A cysteine near the end of a helix sits among the hydrophobic side chains of this site, with a beta strand close by. It belongs to the target, a RiboL-PSP-HEPN domain-containing protein from Pseudomonadota, shown here as what may be a single domain.

Target sequence: MPEQINDNCENTCAGRRIRAAMHPFSIEFLASCRKFSDLTGETDDKREVRMYGTSCIVNAACLLEAKLNEEIAIARICLEKNSDERKRWDEIKEIEQRLSVSQKWNQVAALTGGCRWNSGAEPFQSLEIISSLRNEIVHFKGDLVGKNEAPLRRIAGLMRQLGIKSKATWTEDDCSSWITDLLSEKLVVRWVSEKITSFDQQYDVLMHGRS

Starting minibinder, 74 residues: MRRRKLLSAASPGFRISWDPDEDDDDDERDNRLTLFLEVDEESRGPNNYKELWRFIRQALRLMEEFEDERFRRR

Modelled complex:
């Protein structure tokens, strides 16, 4: 049997070996959120605060999605392909493009033994605000600017909590909307960074049910 | 490509490695945010998968703490 013992000795071993490389982008998204928050503390230019704040919010929303994708990837590495447990993870993978982030969380957490998404409690309340802010930034459709323009109730609640007033005005000398007024405030960027950091610190308990 | 094992977690049938070496930087290949895994197929069964999962999560936590320290210092 010498020809069966060649440079590929894994052919003669009891089992196959899986080799994988994971690049956990959630780590970079967290670091980016914290960096952009730090950068707002180094400037008084409202345009720069808005640029850093936009980036912070987008990265925070990406962090949540990346953690769910990493959880699915870890499960698929850890579980044998044809096992009953693996099949349930494969089902999530097949439908993931049709799931909201909260639905995907619930699908994943049901398999990991974590808690369900609860919009009435932290950190999920803050994550919903962050997701709403990201959607307003990314999916802007050209709304009218004016005093009667109102953000979503949960965003309005954040603005009240932080003491942020919106002029929502259009004049030759000044124009603003609730979202540009919000994004010009360092407090928002700090709030996003603190809340996503708190979520990250709680993630393992929330997703896996143990400390 | 040689990978130093600053962090190596091993259990029967799997191996995790990550090299956060800053002192001998190869910025062109920057693998400091990449977790490398080797897992025997036999270890992917119901008896071992939770342990493998736990080690992977621990490694991710260490990578996160390390990268957070680097970013905040700049």

All structures and all shifts in binding below come from computation, and no measurement has confirmed them.

The binder pairs one of its strands with the target's Arg16 to Met22, brings a loop up to target Cys78, and lays a helix across the neighboring helices. Each candidate applies swaps to the working design, the best binder so far, and is compared with it. Swaps always name binder positions.

What happens with Y49Q and L60R together? Both lie in the binder's helix, where Tyr49 rests on target Cys78 and Leu60 on target Pro24.

Prediction: Computed binding drops sharply, and the starting design stays. The complex is too uncertain for new contacts to be read. Polar side chains probably suit these hydrophobic spots poorly, though neither swap can be blamed individually.

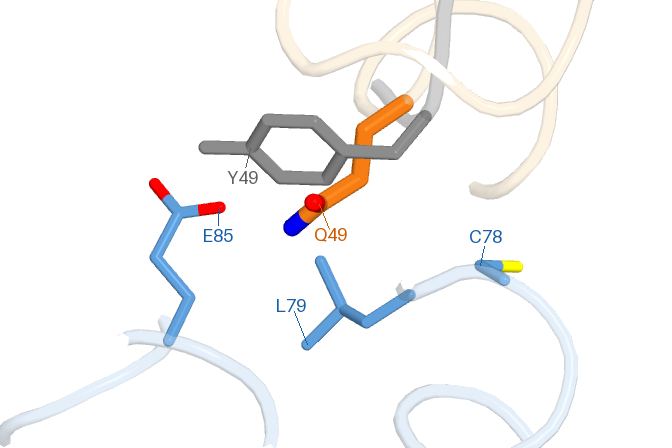
Y49Q near target Cys78, Leu79 and Glu85, with the old side chain in gray, the new one in orange and the target's residues in blue. Each close-up shows one of several predicted models, with close polar atoms joined by dashes; some don't hold up in repeat predictions, and the text doesn't count them.

Can lysine stand in for arginine, as R44K? In the binder's loop, Arg44 lies against target Ile18, Cys78, Leu79 and Glu80 and hydrogen-bonds to the backbone of Arg76, Ile77 and Leu79.

Prediction: This candidate is predicted to bind worse and is set aside. Of those backbone bonds, lysine keeps only the one to Ile77, and it loses touch with Ile18. The charge is unchanged, so arginine's broad, branched array of hydrogen-bond donors is probably what matters.

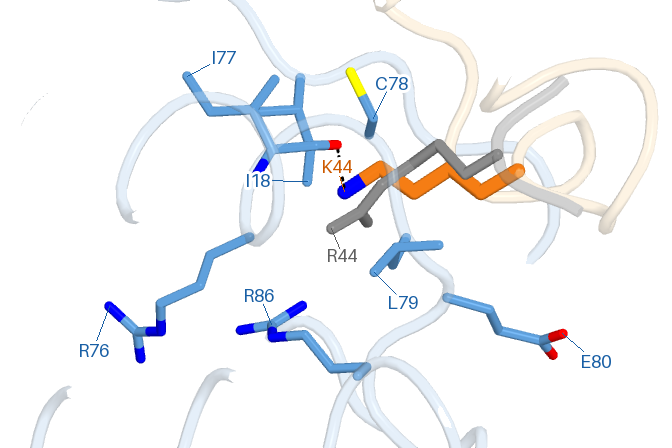
R44K with target Ile18, Arg76 through Glu80, and Arg86.

How do E42S and D68E fare? Binder Glu42, in the loop, only grazes target Ala14 and Gly15, while Asp68, in the helix, forms a salt bridge with target Arg34.

Prediction: The pair is predicted to improve binding, and both swaps enter the working design. Ser42 makes no lasting contact, Glu68 keeps the salt bridge, and binder Gly45 gains a backbone hydrogen bond to target Glu80. A better-seated loop or glutamate's longer reach could be responsible.

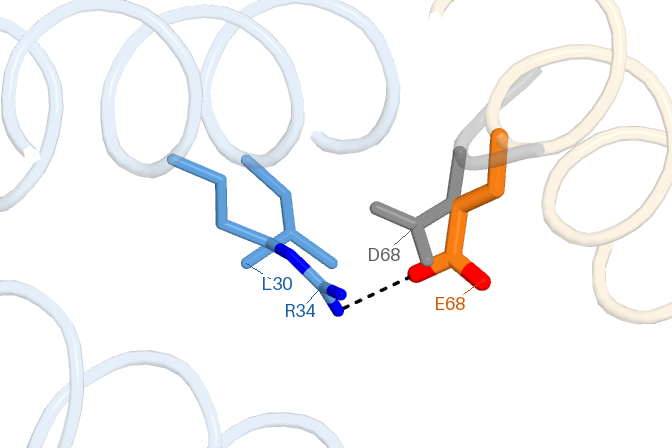
D68E beside target Leu30 and Arg34.

What about E38D with L60Y? On the binder's strand, Glu38 forms salt bridges with target Arg17 and Arg19, and Leu60 still meets target Pro24.

Prediction: The combination is computed to be strongly unfavorable and is dropped. No reliable arrangement of the complex emerges. Aspartate may be too short for the arginines, or tyrosine's hydroxyl may be hard to accommodate, but the two cannot be separated.

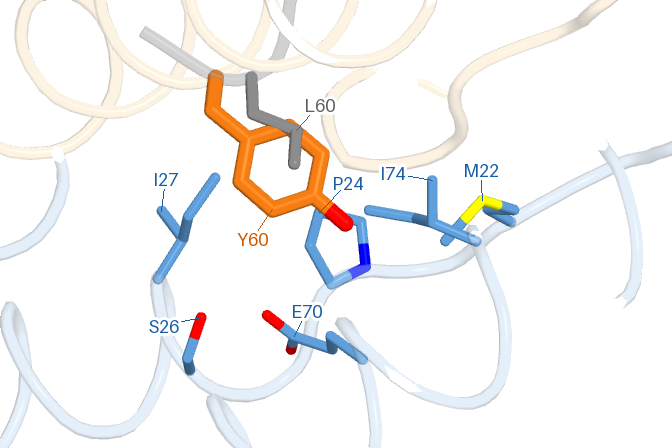
L60Y among target Met22, Pro24, Ser26, Ile27, Glu70 and Ile74.

Suppose P46L is combined with F71W? Binder Pro46 touches target Leu79 and Glu85 from the loop, and Phe71, far along the helix, leans on target Lys35.

Prediction: Computed binding goes down, so neither swap is kept. Trp71 spreads over target Arg34, Lys35 and Asp38, but Leu46 no longer reaches Leu79, and binder Trp53 loses its hydrogen bond to target His208. Removing proline may loosen the loop, although the larger ring could also be at fault.

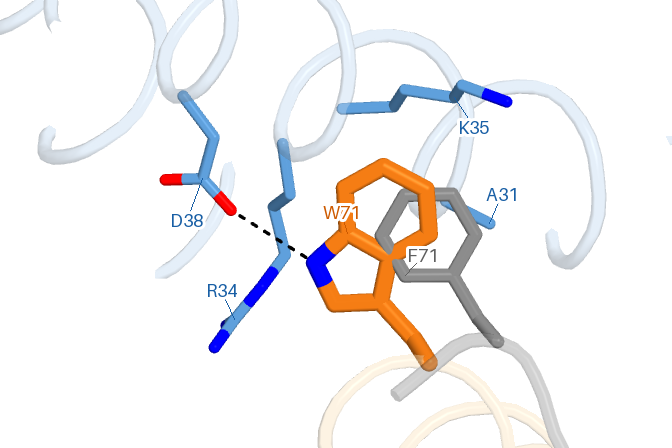
F71W with target Ala31, Arg34, Lys35 and Asp38.

What does Y49W do alone? In the working design, binder Tyr49 sits against target Ala75, Cys78 and Leu79.

Prediction: The swap is predicted to impair binding, and tyrosine stays. Tryptophan trades Ala75 for target Glu85. Nearby, binder Arg44 stops packing against Cys78 and Leu79, and Gly45 loses its backbone bond to Cys78. The bulkier ring seems to disturb the loop, which new contacts farther along the helix do not offset.

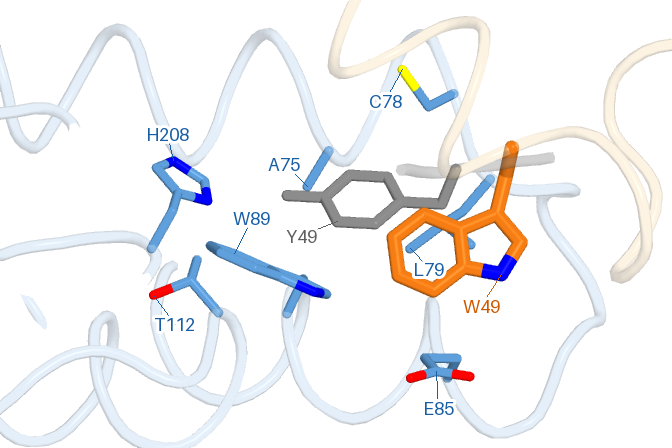
Y49W amid target Ala75, Cys78, Leu79, Glu85, Trp89, Thr112 and His208.

And L60F, where the binder's leucine touches target Pro24?

Prediction: Computed binding goes up, and Phe60 is carried forward. The ring keeps Pro24 and also reaches target Met22, which binder Leu37 now contacts too. A larger, wholly nonpolar side chain likely fills the space between the binder's helix and strand more completely.

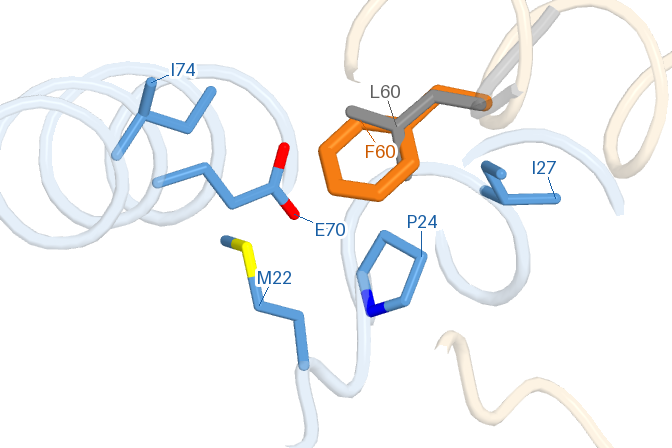
L60F with target Met22, Pro24, Ile27, Glu70 and Ile74.

What follows from L37I and L52F? Binder Leu37 makes a backbone hydrogen bond to target Ala20 and packs against Ala20 and Met22, while Leu52, in the helix, touches target Cys78.

Prediction: This candidate is predicted to bind better and becomes the working design. Ile37 keeps the backbone bond and packs against Met22 and target Ile77, while Phe52 stays on Cys78. Beta-branched isoleucine suits strands, which may help, but the credit belongs to the pair.

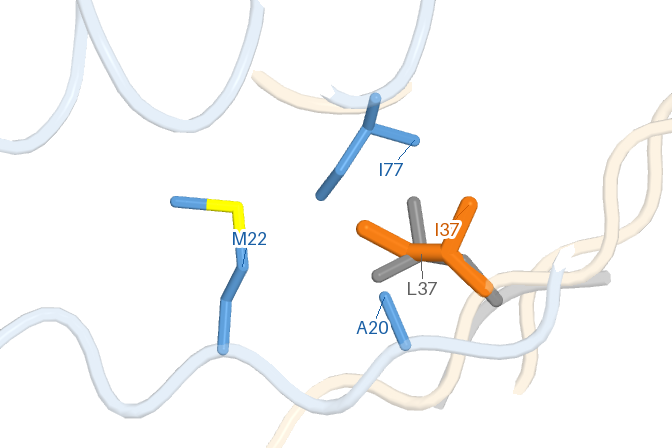
L37I with target Ala20, Met22 and Ile77.

How does the interface respond to F60R? The binder's Phe60 currently covers target Met22 and Pro24.

Prediction: Binding is computed to be far worse, and Phe60 remains. Arginine gains a hydrogen bond to target Ser26 and a salt bridge with Glu70, but leaves Met22 and comes near the positive Lys67. Binder Arg61 and Glu64 lose contacts too. New polar bonds apparently cannot repay the cost of placing a charge on this hydrophobic patch.

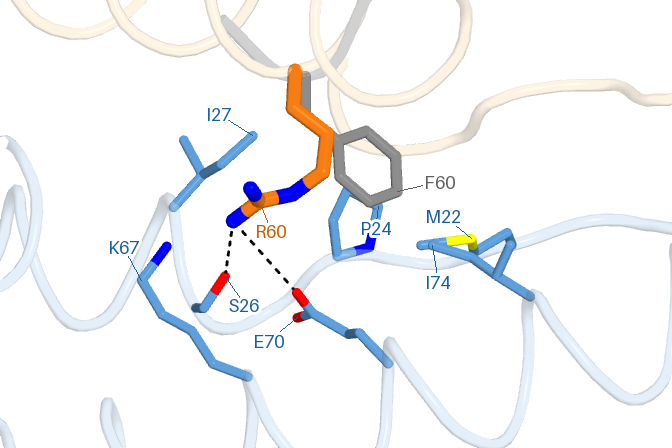
F60R among target Met22, Pro24, Ser26, Ile27, Lys67, Glu70 and Ile74.

What if R44K and Y49Q come together? Binder Arg44 holds the target backbone around Cys78, and Tyr49 now touches target Ala75, Leu79 and His208.

Prediction: A large loss of binding is predicted, and the pair is discarded. Lys44 gives up the backbone bonds for a salt bridge with target Glu80, and Gln49 turns to hydrogen-bond with Glu85. Binder Glu38 also loses its bridge to target Arg19. Both new residues settle on acidic side chains, probably a poor exchange for the snug fit they leave.

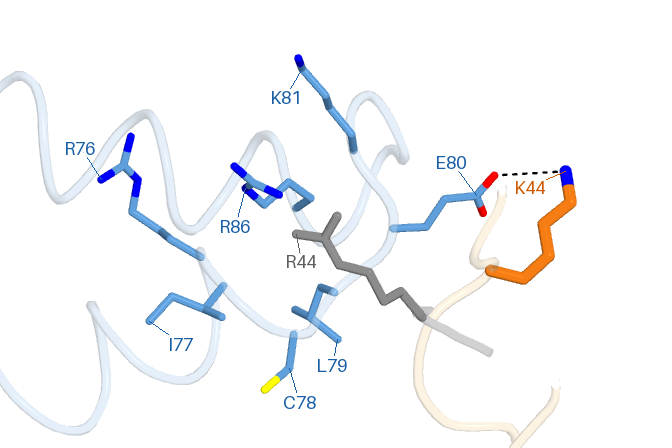
R44K beside target Arg76 through Lys81, and Arg86.

Does the charge removed by E64Q matter? In the binder's helix, Glu64 lies on target Ile27 and Leu30, close to the similarly negative Asp200.

Prediction: Computed binding is about the same, and Glu64 stays. Glutamine hydrogen-bonds to Asp200 and keeps Ile27 but loses Leu30, so relief from repulsion may be offset by lost packing.

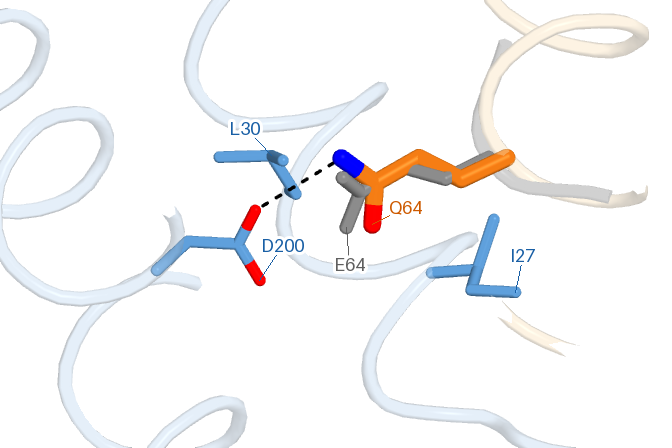
E64Q with target Ile27, Leu30 and Asp200.

What about M1S, at the binder's N-terminus, where methionine has no persistent contact with the target?

Prediction: Predicted binding hardly moves, and the swap is not adopted. Serine is just as detached, so little change makes sense.

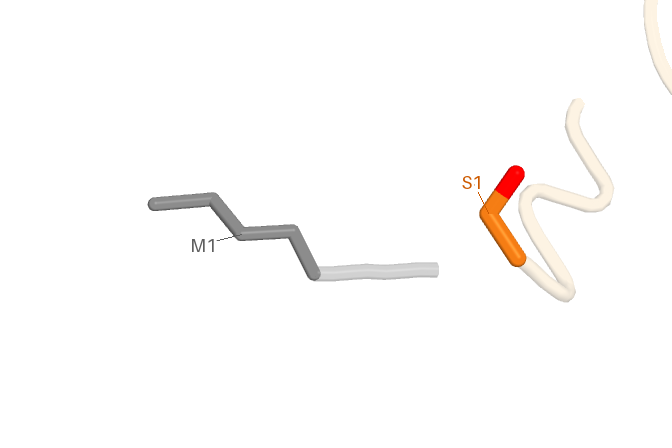
M1S, with the old binder laid onto the new pose and no target residue near enough to draw.

How does R44K alone behave in the current working design? Binder Arg44 still touches target Ile18 and bonds to the backbone of Arg76, Ile77 and Leu79.

Prediction: The swap is computed to be very unfavorable, and arginine is retained. Lysine again keeps only the Ile77 bond and loses Ile18. A new salt bridge between binder Arg57 and target Glu70 does not rescue it, which strengthens the inference that the backbone bonds matter.

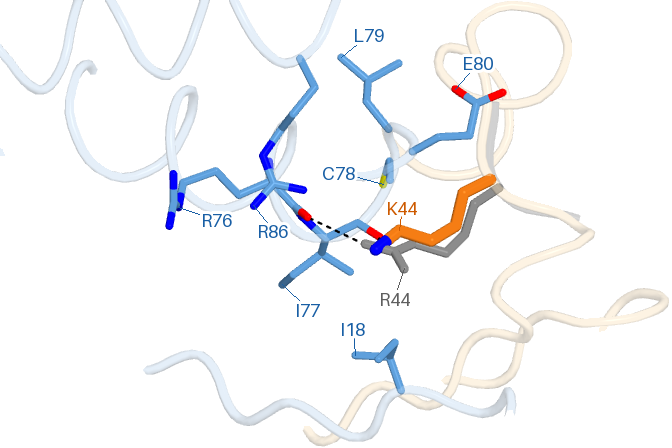
R44K with target Ile18, the stretch from Arg76 to Glu80, and Arg86.

What results from Y49Q with E64Q? Binder Tyr49 contacts target Ala75, Leu79 and His208, and Glu64 contacts Ile27 and Leu30 near Asp200.

Prediction: The candidate is predicted to bind worse and is not kept. Gln64 behaves as before, while Gln49 retains only Leu79, and binder Lys50 loses its bond to the His208 backbone. Since E64Q alone was neutral, the missing tyrosine ring is the likely cause.

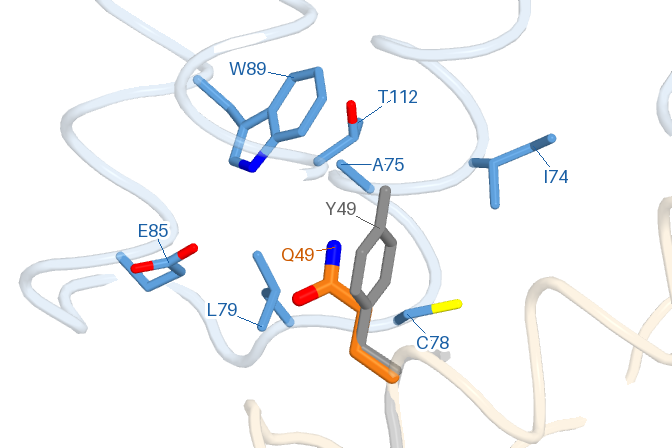
Y49Q amid target Ile74, Ala75, Cys78, Leu79, Glu85, Trp89 and Thr112.

What does F52H change, given that binder Phe52 rests against target Cys78?

Prediction: Computed binding is essentially level, and Phe52 stays. Histidine makes the same contact, suggesting that this position tolerates a smaller, more polar ring.

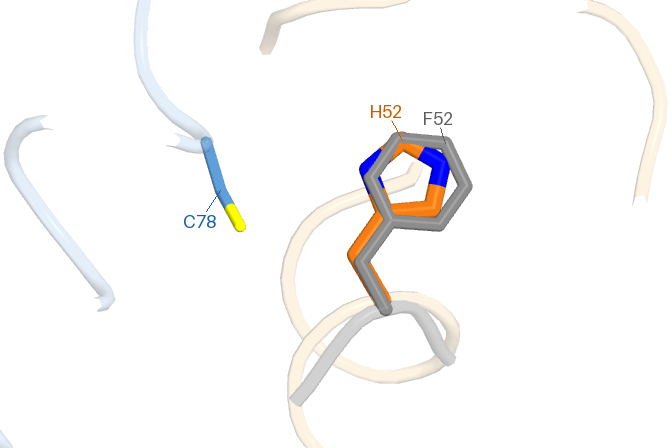
F52H next to target Cys78.

And I37Y? Binder Ile37 bonds to the backbone of target Ala20 and fits against Met22 and Ile77.

Prediction: Tyrosine is predicted to impair binding and is left out. It keeps those contacts and adds packing against target Ala20 and Ala21, so the contacts do not explain the loss. The ring may be too bulky, or its hydroxyl poorly placed.

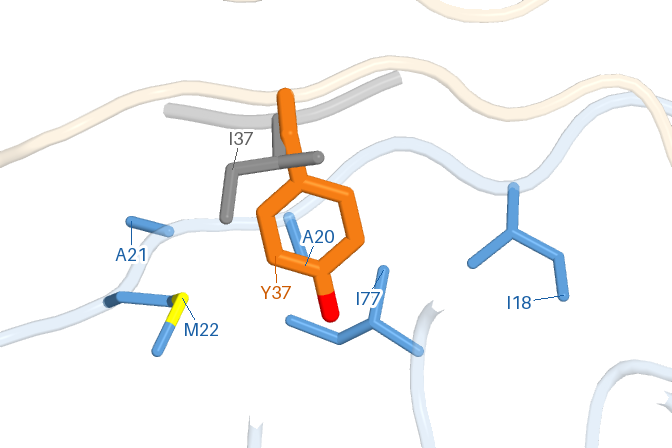
I37Y with target Ile18, Ala20, Ala21, Met22 and Ile77.

The best design overall carries L37I, E42S, L52F, L60F and D68E. It is predicted to bind far better than the start, with a confidently modelled interface.

Final sequence: MRRRKLLSAASPGFRISWDPDEDDDDDERDNRLTLFIEVDESSRGPNNYKEFWRFIRQAFRLMEEFEEERFRRR

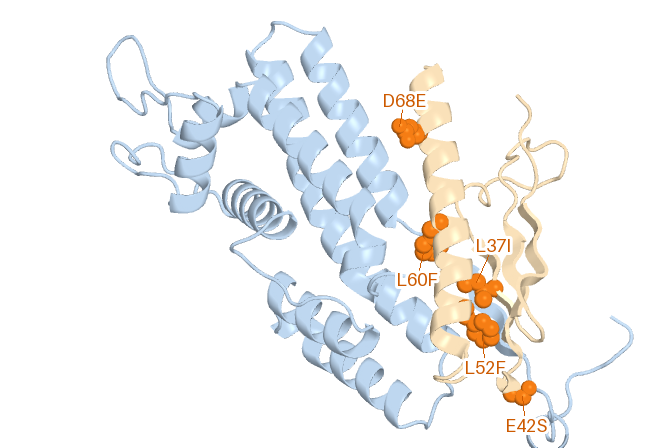
The whole final complex, with the target in pale blue, the binder in pale orange and the side chains that differ from the start as orange spheres.

The predictions favor a binder that pairs its strand with this target and fits closely around target Cys78. Binder position 44 wants arginine for the backbone at target Arg76, Ile77 and Leu79, and position 49 prefers tyrosine to glutamine or tryptophan. Position 60 favors phenylalanine over target Met22 and Pro24, and position 37 a compact aliphatic side chain. Binder Glu38 and Glu68 meet target arginines, while Trp53 and Arg61 bond to the target's helices, though none of these was tested alone. Positions 1, 52 and 64 accept the swaps tried singly with little predicted change. Avoid lysine at 44, arginine at 60 and tyrosine at 37, and do not assume that added contacts mean stronger predicted binding.